# Designing a nanobody against a cyanobacterial YARHG domain

An arginine near the end of the target's chain sits on a loop beside a patch of helices, and the starting nanobody surrounds it with aromatic rings and hydrogen bonds. The target is a YARHG domain-containing protein from Cyanophyceae.

Target sequence: MGYGWLSQRRITEAELDGRNALSLDLLRNAVFARHGRRFVNSTLQDYFNSQPWYTPRYNPEQFPARLLTPIERHNVDTILRYQERTGQRYF

Starting nanobody: QVQLVESGGGLVQAGGSLRLSCAASGFTLSDYSSYWYRQAPGKEREWVAAILRSDGATRYADSVKGRFTISRDNAKNTVYLQMNSLKPEDTAVYYCNVFRYVRAYIDINYWGQGTQVTVSA

Folding the sequences together gives this model.
Amino acid sequence: MGYGWLSQRRITEAELDGRNALSLDLLRNAVFARHGRRFVNSTLQDYFNSQPWYTPRYNPEQFPARLLTPIERHNVDTILRYQERTGQRYF
Amino acid sequence: QVQLVESGGGLVQAGGSLRLSCAASGFTLSDYSSYWYRQAPGKEREWVAAILRSDGATRYADSVKGRFTISRDNAKNTVYLQMNSLKPEDTAVYYCNVFRYVRAYIDINYWGQGTQVTVSA
């Protein structure tokens, strides 16, 4: 439950196989949500507002990129590369 | 001011062809991966084709492979979707999209307004 594992270990593109576009977008955006990023897209914002662990702190344009750890950067990049290659984006 | 303007949609008989255009202004298209998506009534929006920013590689959904071709004209700052051998199941609103991961907290994700494609039996 939750998304804490995205901060704890590096993932591979193979682990993303079988996920649909919505799941991939939620997974990637959860890394930012764990650090309190707000979202422009209202469906994303509503999803994370419903999560008990989510504490909004930063408007998207003011989010401090340095908050992401090297593991988190790796995982965001891995999901983005997978999504760019496959076109699996819901938003 | 960033803008994507789609054109080329319309009514066509099965077996026919259409070429969709997506003209970009306010940014350089080749700095972004470009995509076509489509959405039929009552269905989720689905990816159709992509042209990647890094190397210009093209990708296609299985349902359109061999019939559709995505291309980009950098001088015109325009991406195209050539649709051949059209089928009634290709009927949908077609959307142009550009995407790029810029920084850990910034996604660049712009959508056009869509252009209707209707393929009659």
């Amino acid at each position: 439950m939750g998304y804490g594992w995205l901060s704890q270990r590096r993932i591979t593109e193979a682990e993303l196989d079988g996920r649909n576009a919505l799941s991939l977008d939620l997974l990637r955006n959860a890394v930012f949500a764990r650090h309190g990023r707000r979202f422009v897209n209202s469906t994303l914002q509503d999803y994370f507002n419903s999560q008990p662990w989510y504490t909004p702190r930063y408007n998207p344009e003011q989010f401090p990129a340095r908050l992401l750890t090297p593991i988190e950067r790796h995982n965001v990049d891995t999901i983005l590369r997978y999504q760019e290659r496959t076109g699996q984006r819901y938003f | 001011q960033v803008q994507l303007v789609e054109s080329g949609g319309g009514l066509v008989q099965a077996g026919g062809s259409l070429r969709l255009s997506c003209a970009a202004s306010g940014f350089t298209l080749s700095d972004y991966s470009s995509y076509w998506y489509r959405q039929a009534p009552g269905k989720e929006r689905e990816w159709v084709a992509a042209i990647l920013r890094s190397d210009g590689a093209t990708r296609y959904a299985d349902s359109v492979k061999g019939r559709f071709t995505i291309s980009r004209d950098n001088a015109k700052n325009t991406v195209y979707l050539q649709m051949n051998s059209l089928k009634p199941e290709d009927t949908a609103v077609y959307y142009c999209n550009v995407f790029r991961y810029v920084r850990a907290y910034i996604d660049i994700n712009y959508w056009g307004q869509g252009t209707q494609v209707t393929v009659s039996a």

Every structure and outcome here is computed by evaluating modelled interfaces, and none is measured. Numbering is sequential along each chain, without an antibody scheme.

That arginine is the target's Arg89, hydrogen-bonded by the binder's Tyr37, Asn97 and Asn109. The binder's CDR3 loop also lies across the helices, while its framework meets the target's tail. All substitutions are in the binder.

## Round 1: R53S, N97D, Y101F

What follows from R53S in CDR2, with N97D and Y101F in CDR3?

Prediction: the variant binds more weakly. Arg53 had a salt bridge to the target's Glu84, Asn97 bonded to its Arg89, and Tyr101 rested against its Asp77 and Leu80. The variant cannot be placed reliably, and no single substitution can be blamed. The starting design remains the running best.

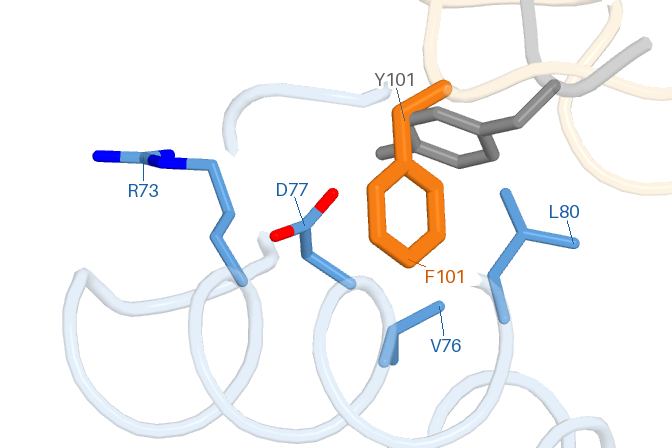
Y101F near the target's Asp77 and Leu80, with the old side chain gray, the new one orange and target residues blue. The close-ups each come from a single predicted structure, whose polar contacts are dashed; the text follows the consensus of the predictions, so the two can differ.

## Round 2: F99L

How does leucine compare with phenylalanine at this CDR3 position?

Prediction: F99L impairs binding and is dropped. Phe99 lies against the target's Leu80, Glu84 and Arg89, whereas the leucine variant has no dependable pose. Greasiness alone seems insufficient, perhaps because a flat ring better covers both a leucine and an arginine.

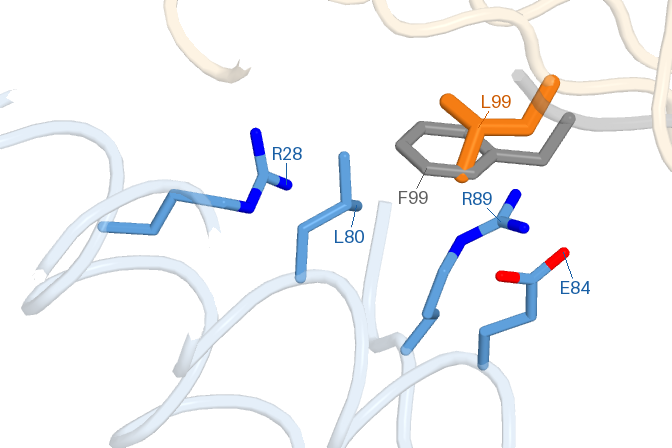
F99L among the target's Leu80, Glu84 and Arg89.

## Round 3: D107E

What does an extra methylene in a CDR3 acid do?

Prediction: D107E improves binding greatly, giving a new running best. Asp107 grazed the target's Arg28, and Glu107 only brushes its Asn29 and Arg37, which explains little. Elsewhere, the binder's Tyr101 gains a hydrogen bond to the target's Arg28 and settles against that residue and Phe32. Some contacts go, including the binder's Arg53 salt bridge, so the benefit may come from a reseated CDR3.

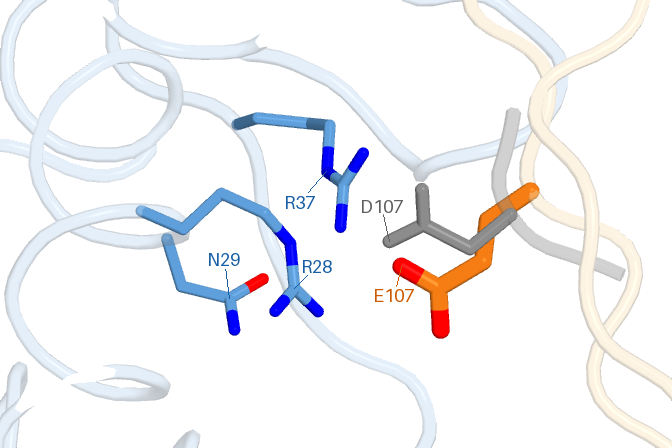
D107E near the target's Arg28, Asn29 and Arg37.

## Round 4: S33L, R59Y, Y105K

What happens with a substitution in each CDR: S33L, R59Y and Y105K?

Prediction: the variant ranks far lower and is discarded. Ser33 and Arg59 only skimmed the target, but Tyr105 nestled among the target's Phe32, Leu68, Arg73 and Val76 and bonded to its Asp77. Lysine plausibly suits that largely greasy, arginine-edged patch poorly, though the variant has no reliable pose and the causes are entangled.

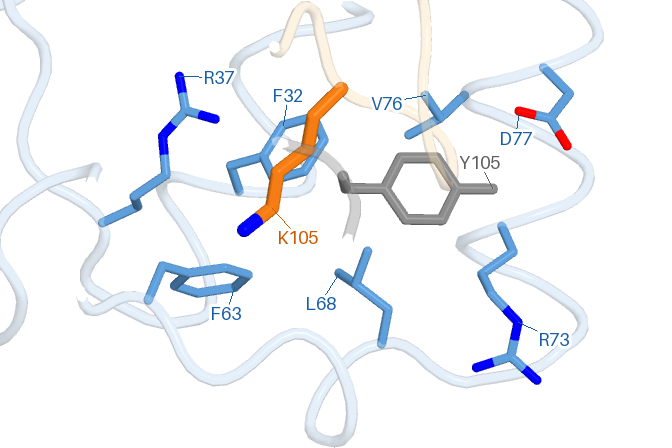
Y105K, laid onto the earlier pose, near the target's Phe32, Leu68, Arg73 and Asp77.

## Round 5: R59W

And tryptophan at CDR2 position 59, on its own?

Prediction: R59W binds far more weakly and is dropped. Arg59 lightly touches the target's Glu84 and Arg85, and with tryptophan no trustworthy pose emerges. Such faint contacts do not explain the loss, though a rigid ring might crowd this edge.

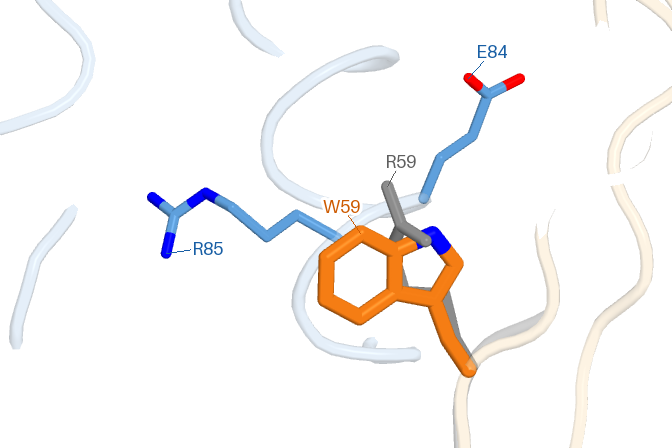
R59W, laid onto the earlier pose, beside the target's Glu84 and Arg85.

## Round 6: R53V, R103G, A104N

How does the binder fare with R53V in CDR2, plus R103G and A104N in CDR3?

Prediction: it binds more tightly, and all three substitutions enter the running best. Positions 53 and 103 make no lasting target contact before or after, while Asn104 sits against the target's Ala65, which alanine only grazed. Shedding positive charge near an arginine-rich surface may also help, but credit cannot be divided.

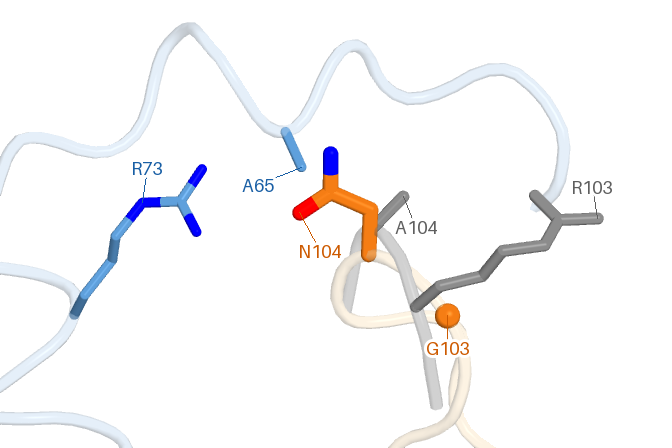
A104N and R103G near the target's Ala65 and Arg73.

## Round 7: Y101D

What if an acid replaces the tyrosine facing the target's Arg28?

Prediction: Y101D severely impairs binding and is rejected. Tyr101 bonded to Arg28 and lay against it and the target's Phe32, Val76 and Leu80. Aspartate keeps only a faint touch on Leu80, apparently too short and polar to fill the space. A new bond from the binder's Tyr37 to the target's Gly87 backbone does not compensate.

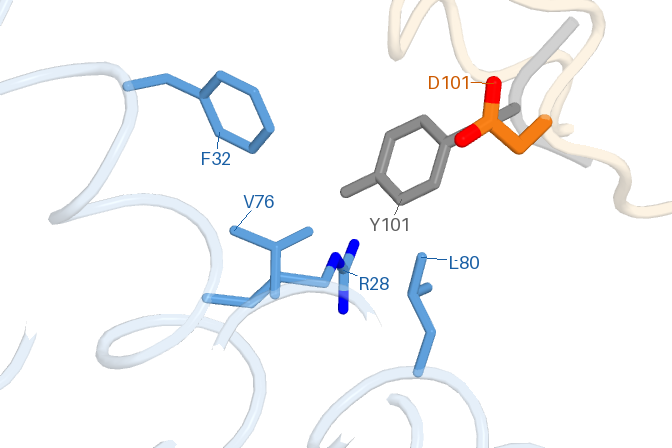
Y101D among the target's Arg28, Phe32, Val76 and Leu80.

## Round 8: Y101Q

How does the longer, neutral glutamine do there?

Prediction: Y101Q ranks far lower, so Tyr101 stays. Glutamine can hydrogen-bond, yet the variant finds no convincing pose. Together with aspartate, this suggests that the ring's broad contact with the target's Arg28, Phe32 and Leu80 matters.

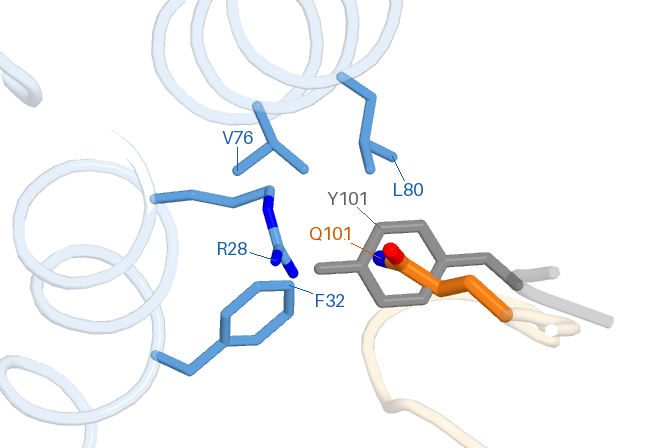
Y101Q near the target's Arg28, Phe32, Val76 and Leu80.

## Round 9: S33Y

What comes of exchanging a small CDR1 serine for tyrosine?

Prediction: with S33Y, binding is much weaker, and serine is retained. Ser33 just reaches the target's Glu84, while the tyrosine variant's placement is uncertain. Room may be limited here, which would also fit the leucine in round 4.

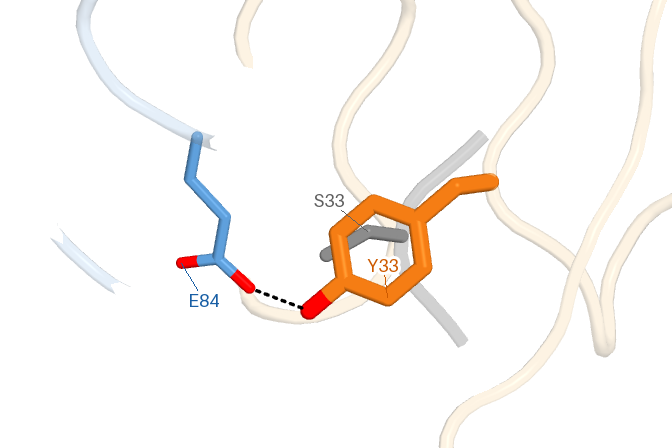
S33Y beside the target's Glu84.

## Round 10: L52I, S54R

What do the CDR2 substitutions L52I and S54R bring?

Prediction: the pair improves binding and joins the running best. Ile52 leans on the target's Glu84 as leucine did. Ser54 had no lasting contact, but Arg54 forms salt bridges with the target's Asp77 and Glu84 and lies along its Arg81, despite their like charges. The binder's Tyr37 gains a bond to the target's Gly87 backbone, while its Tyr105 releases Asp77. The bridges are the likeliest benefit, though neither substitution is isolated.

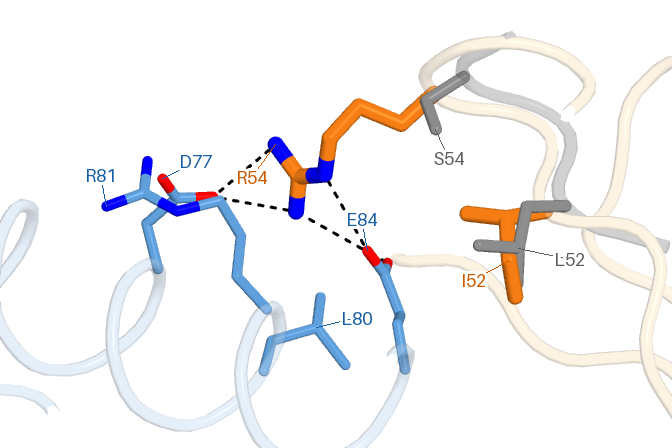
S54R and L52I near the target's Asp77, Arg81 and Glu84.

## Round 11: R54E, Y101M, Y105H

Where do R54E, Y101M and Y105H leave the design?

Prediction: it ranks far lower, and the running best stands. The variant reverses the charge facing the target's Asp77 and Glu84 and replaces both tyrosines that cover its Phe32. No credible pose results, and any of these changes could contribute.

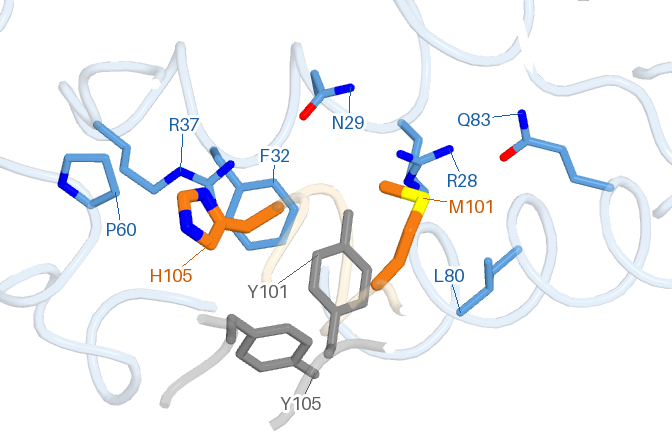
Y101M and Y105H, laid onto the earlier pose, near the target's Arg28, Phe32 and Leu80.

## Round 12: R54G, R59K

What is the effect of R54G and R59K in CDR2?

Prediction: together they impair binding greatly and are dropped. Gly54 has no side chain to bridge the target's Asp77 and Glu84, and the binder's Glu107 loses a salt bridge it has by now formed with the target's Arg28. Lys59 lies closer against the target's Arg85 than arginine did. The lost bridges probably matter, but lysine's share is unknown.

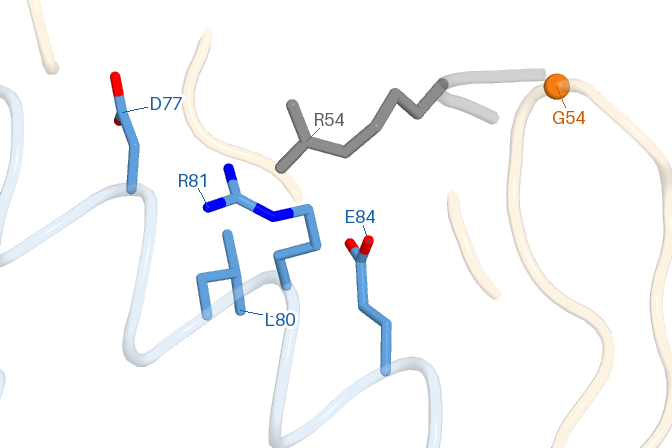
R54G near the target's Asp77, Arg81 and Glu84.

## Round 13: R54W

How does a large, uncharged side chain serve at position 54?

Prediction: R54W binds more weakly, so arginine stays. Tryptophan hydrogen-bonds to the target's Glu84, and the binder's Tyr105 regains its bond to the target's Asp77. Neutral bonds seem a poor exchange for arginine's salt bridges.

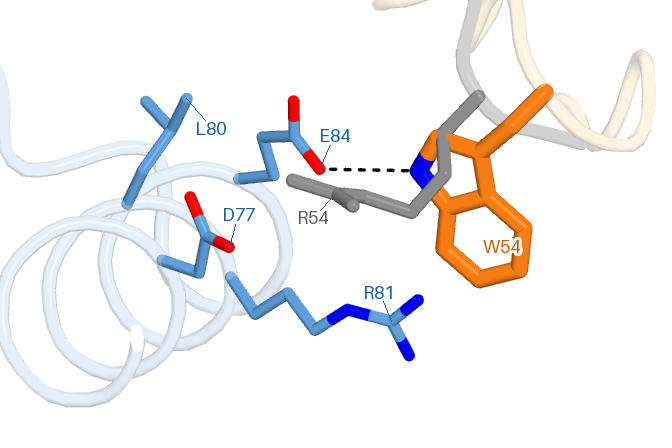
R54W facing the target's Asp77, Arg81 and Glu84.

## Round 14: R54E

What about reversing that charge alone?

Prediction: R54E ranks lower and is set aside. The salt bridges vanish, and Glu54 sits near the target's Glu84, where repulsion is likely. The drop is milder than in round 11, suggesting that the tyrosine substitutions there added to the cost.

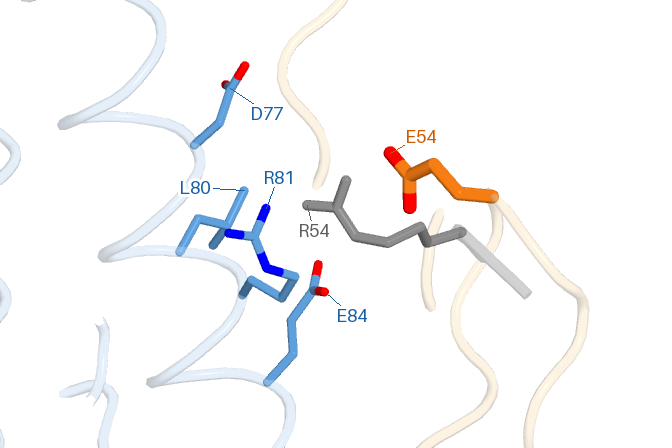
R54E near the target's Asp77, Arg81 and Glu84.

## Round 15: I52L, R54S, N104P

What if I52L and R54S restore the earlier CDR2 while N104P alters CDR3?

Prediction: binding is impaired, and the running best is unchanged. Leu52 and Pro104 keep their predecessors' contacts with the target's Glu84 and Ala65, respectively. Ser54 merely brushes Glu84, and the binder's Glu107 loses its bridge to the target's Arg28. This again points to Arg54, although proline's effect is not separated.

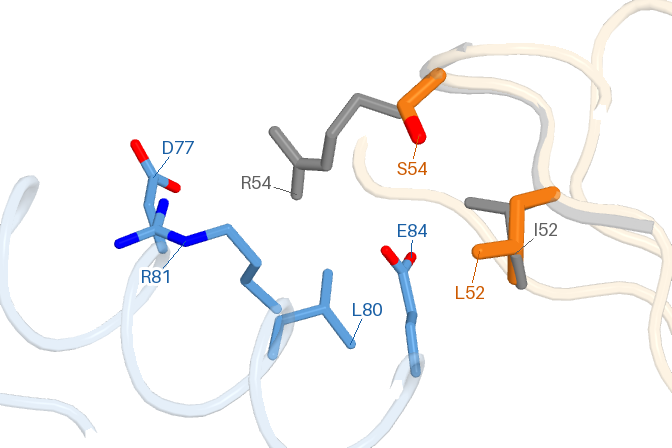
R54S and I52L near the target's Asp77, Arg81 and Glu84.

## Round 16: R59N, E107K, N109D

How do R59N in CDR2 and E107K and N109D in CDR3 combine?

Prediction: the variant binds far more weakly and is not kept. Asn59 bonds to the target's Arg85 backbone, and Asp109 trades hydrogen bonds with its Arg89 and Phe91 for a salt bridge to Arg89. Lys107, however, loses the bridge to the target's Arg28. The pose shifts, breaking the links from the binder's Arg45 to the target's Tyr90 and from its Arg54 to the target's Asp77. A new salt bridge need not mean a better interface.

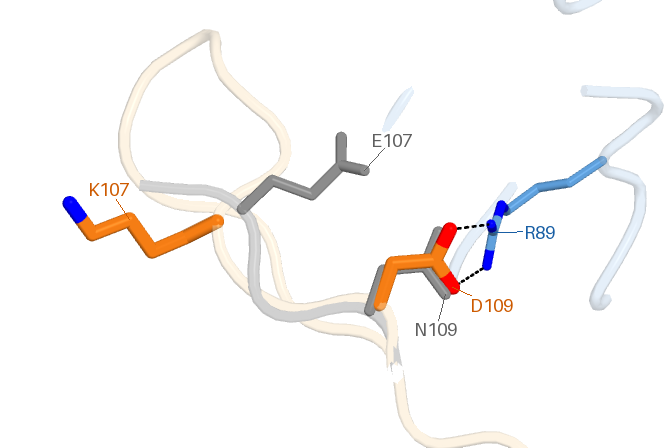
N109D and E107K with the target's Arg89, the old binder laid onto the new pose.

## Round 17: F99N

What does a small polar residue do at CDR3 position 99?

Prediction: F99N ranks far lower and is rejected. Phe99 spans the target's Leu80 and Arg89, and the asparagine variant cannot be positioned with any certainty. As with leucine, the missing ring is the likely cause.

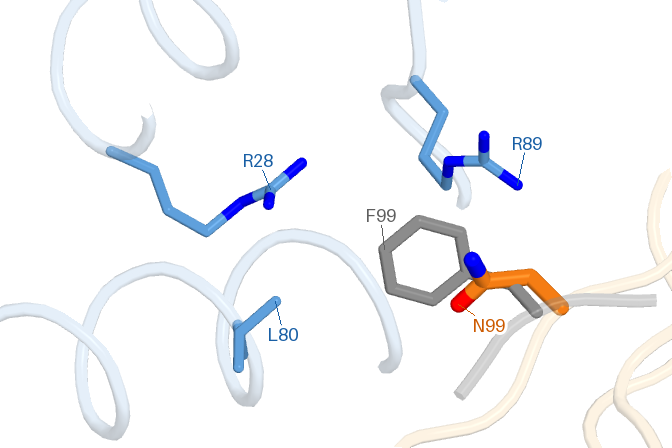
F99N near the target's Arg28, Leu80 and Arg89.

## What this target wants

The overall best is the round 10 design, carrying L52I, R53V, S54R, R103G, A104N and D107E. It is predicted to bind far more tightly than the start, with a confidently modelled interface.

Final sequence: QVQLVESGGGLVQAGGSLRLSCAASGFTLSDYSSYWYRQAPGKEREWVAAIIVRDGATRYADSVKGRFTISRDNAKNTVYLQMNSLKPEDTAVYYCNVFRYVGNYIEINYWGQGTQVTVSA

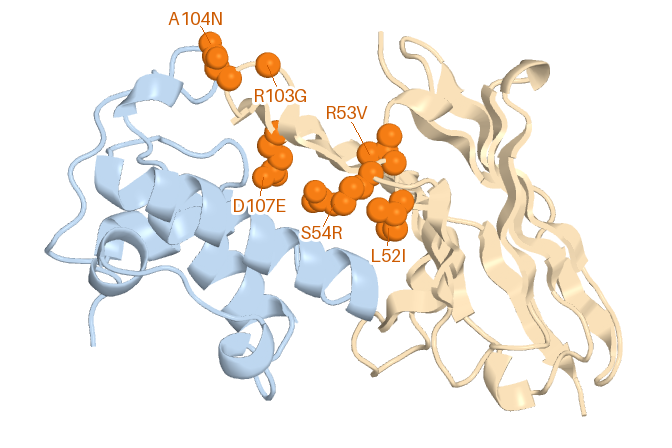
The final complex, with the target pale blue, the binder pale orange and side chains that differ from the start as orange spheres.

The predictions favor aromatic rings in CDR3: Phe99 across the target's Leu80 and Arg89, and Tyr101 against its Arg28, Phe32 and Leu80. The binder's Tyr105 also covers Phe32, though it is never varied alone. Charges are favored where they meet partners, with the binder's Arg54 between the target's Asp77 and Glu84, and its Glu107 beside the target's Arg28.

The target's tail, from Gly87 to Phe91, is held by hydrogen bonds from the binder's Tyr37, Arg45, Asn97 and Asn109, and flanked by its Trp47 and Trp111, none of them tested singly. The predictions advise against giving up the rings at binder positions 99 and 101, removing or reversing the charge at 54, and placing bulky aromatics at 33 or 59.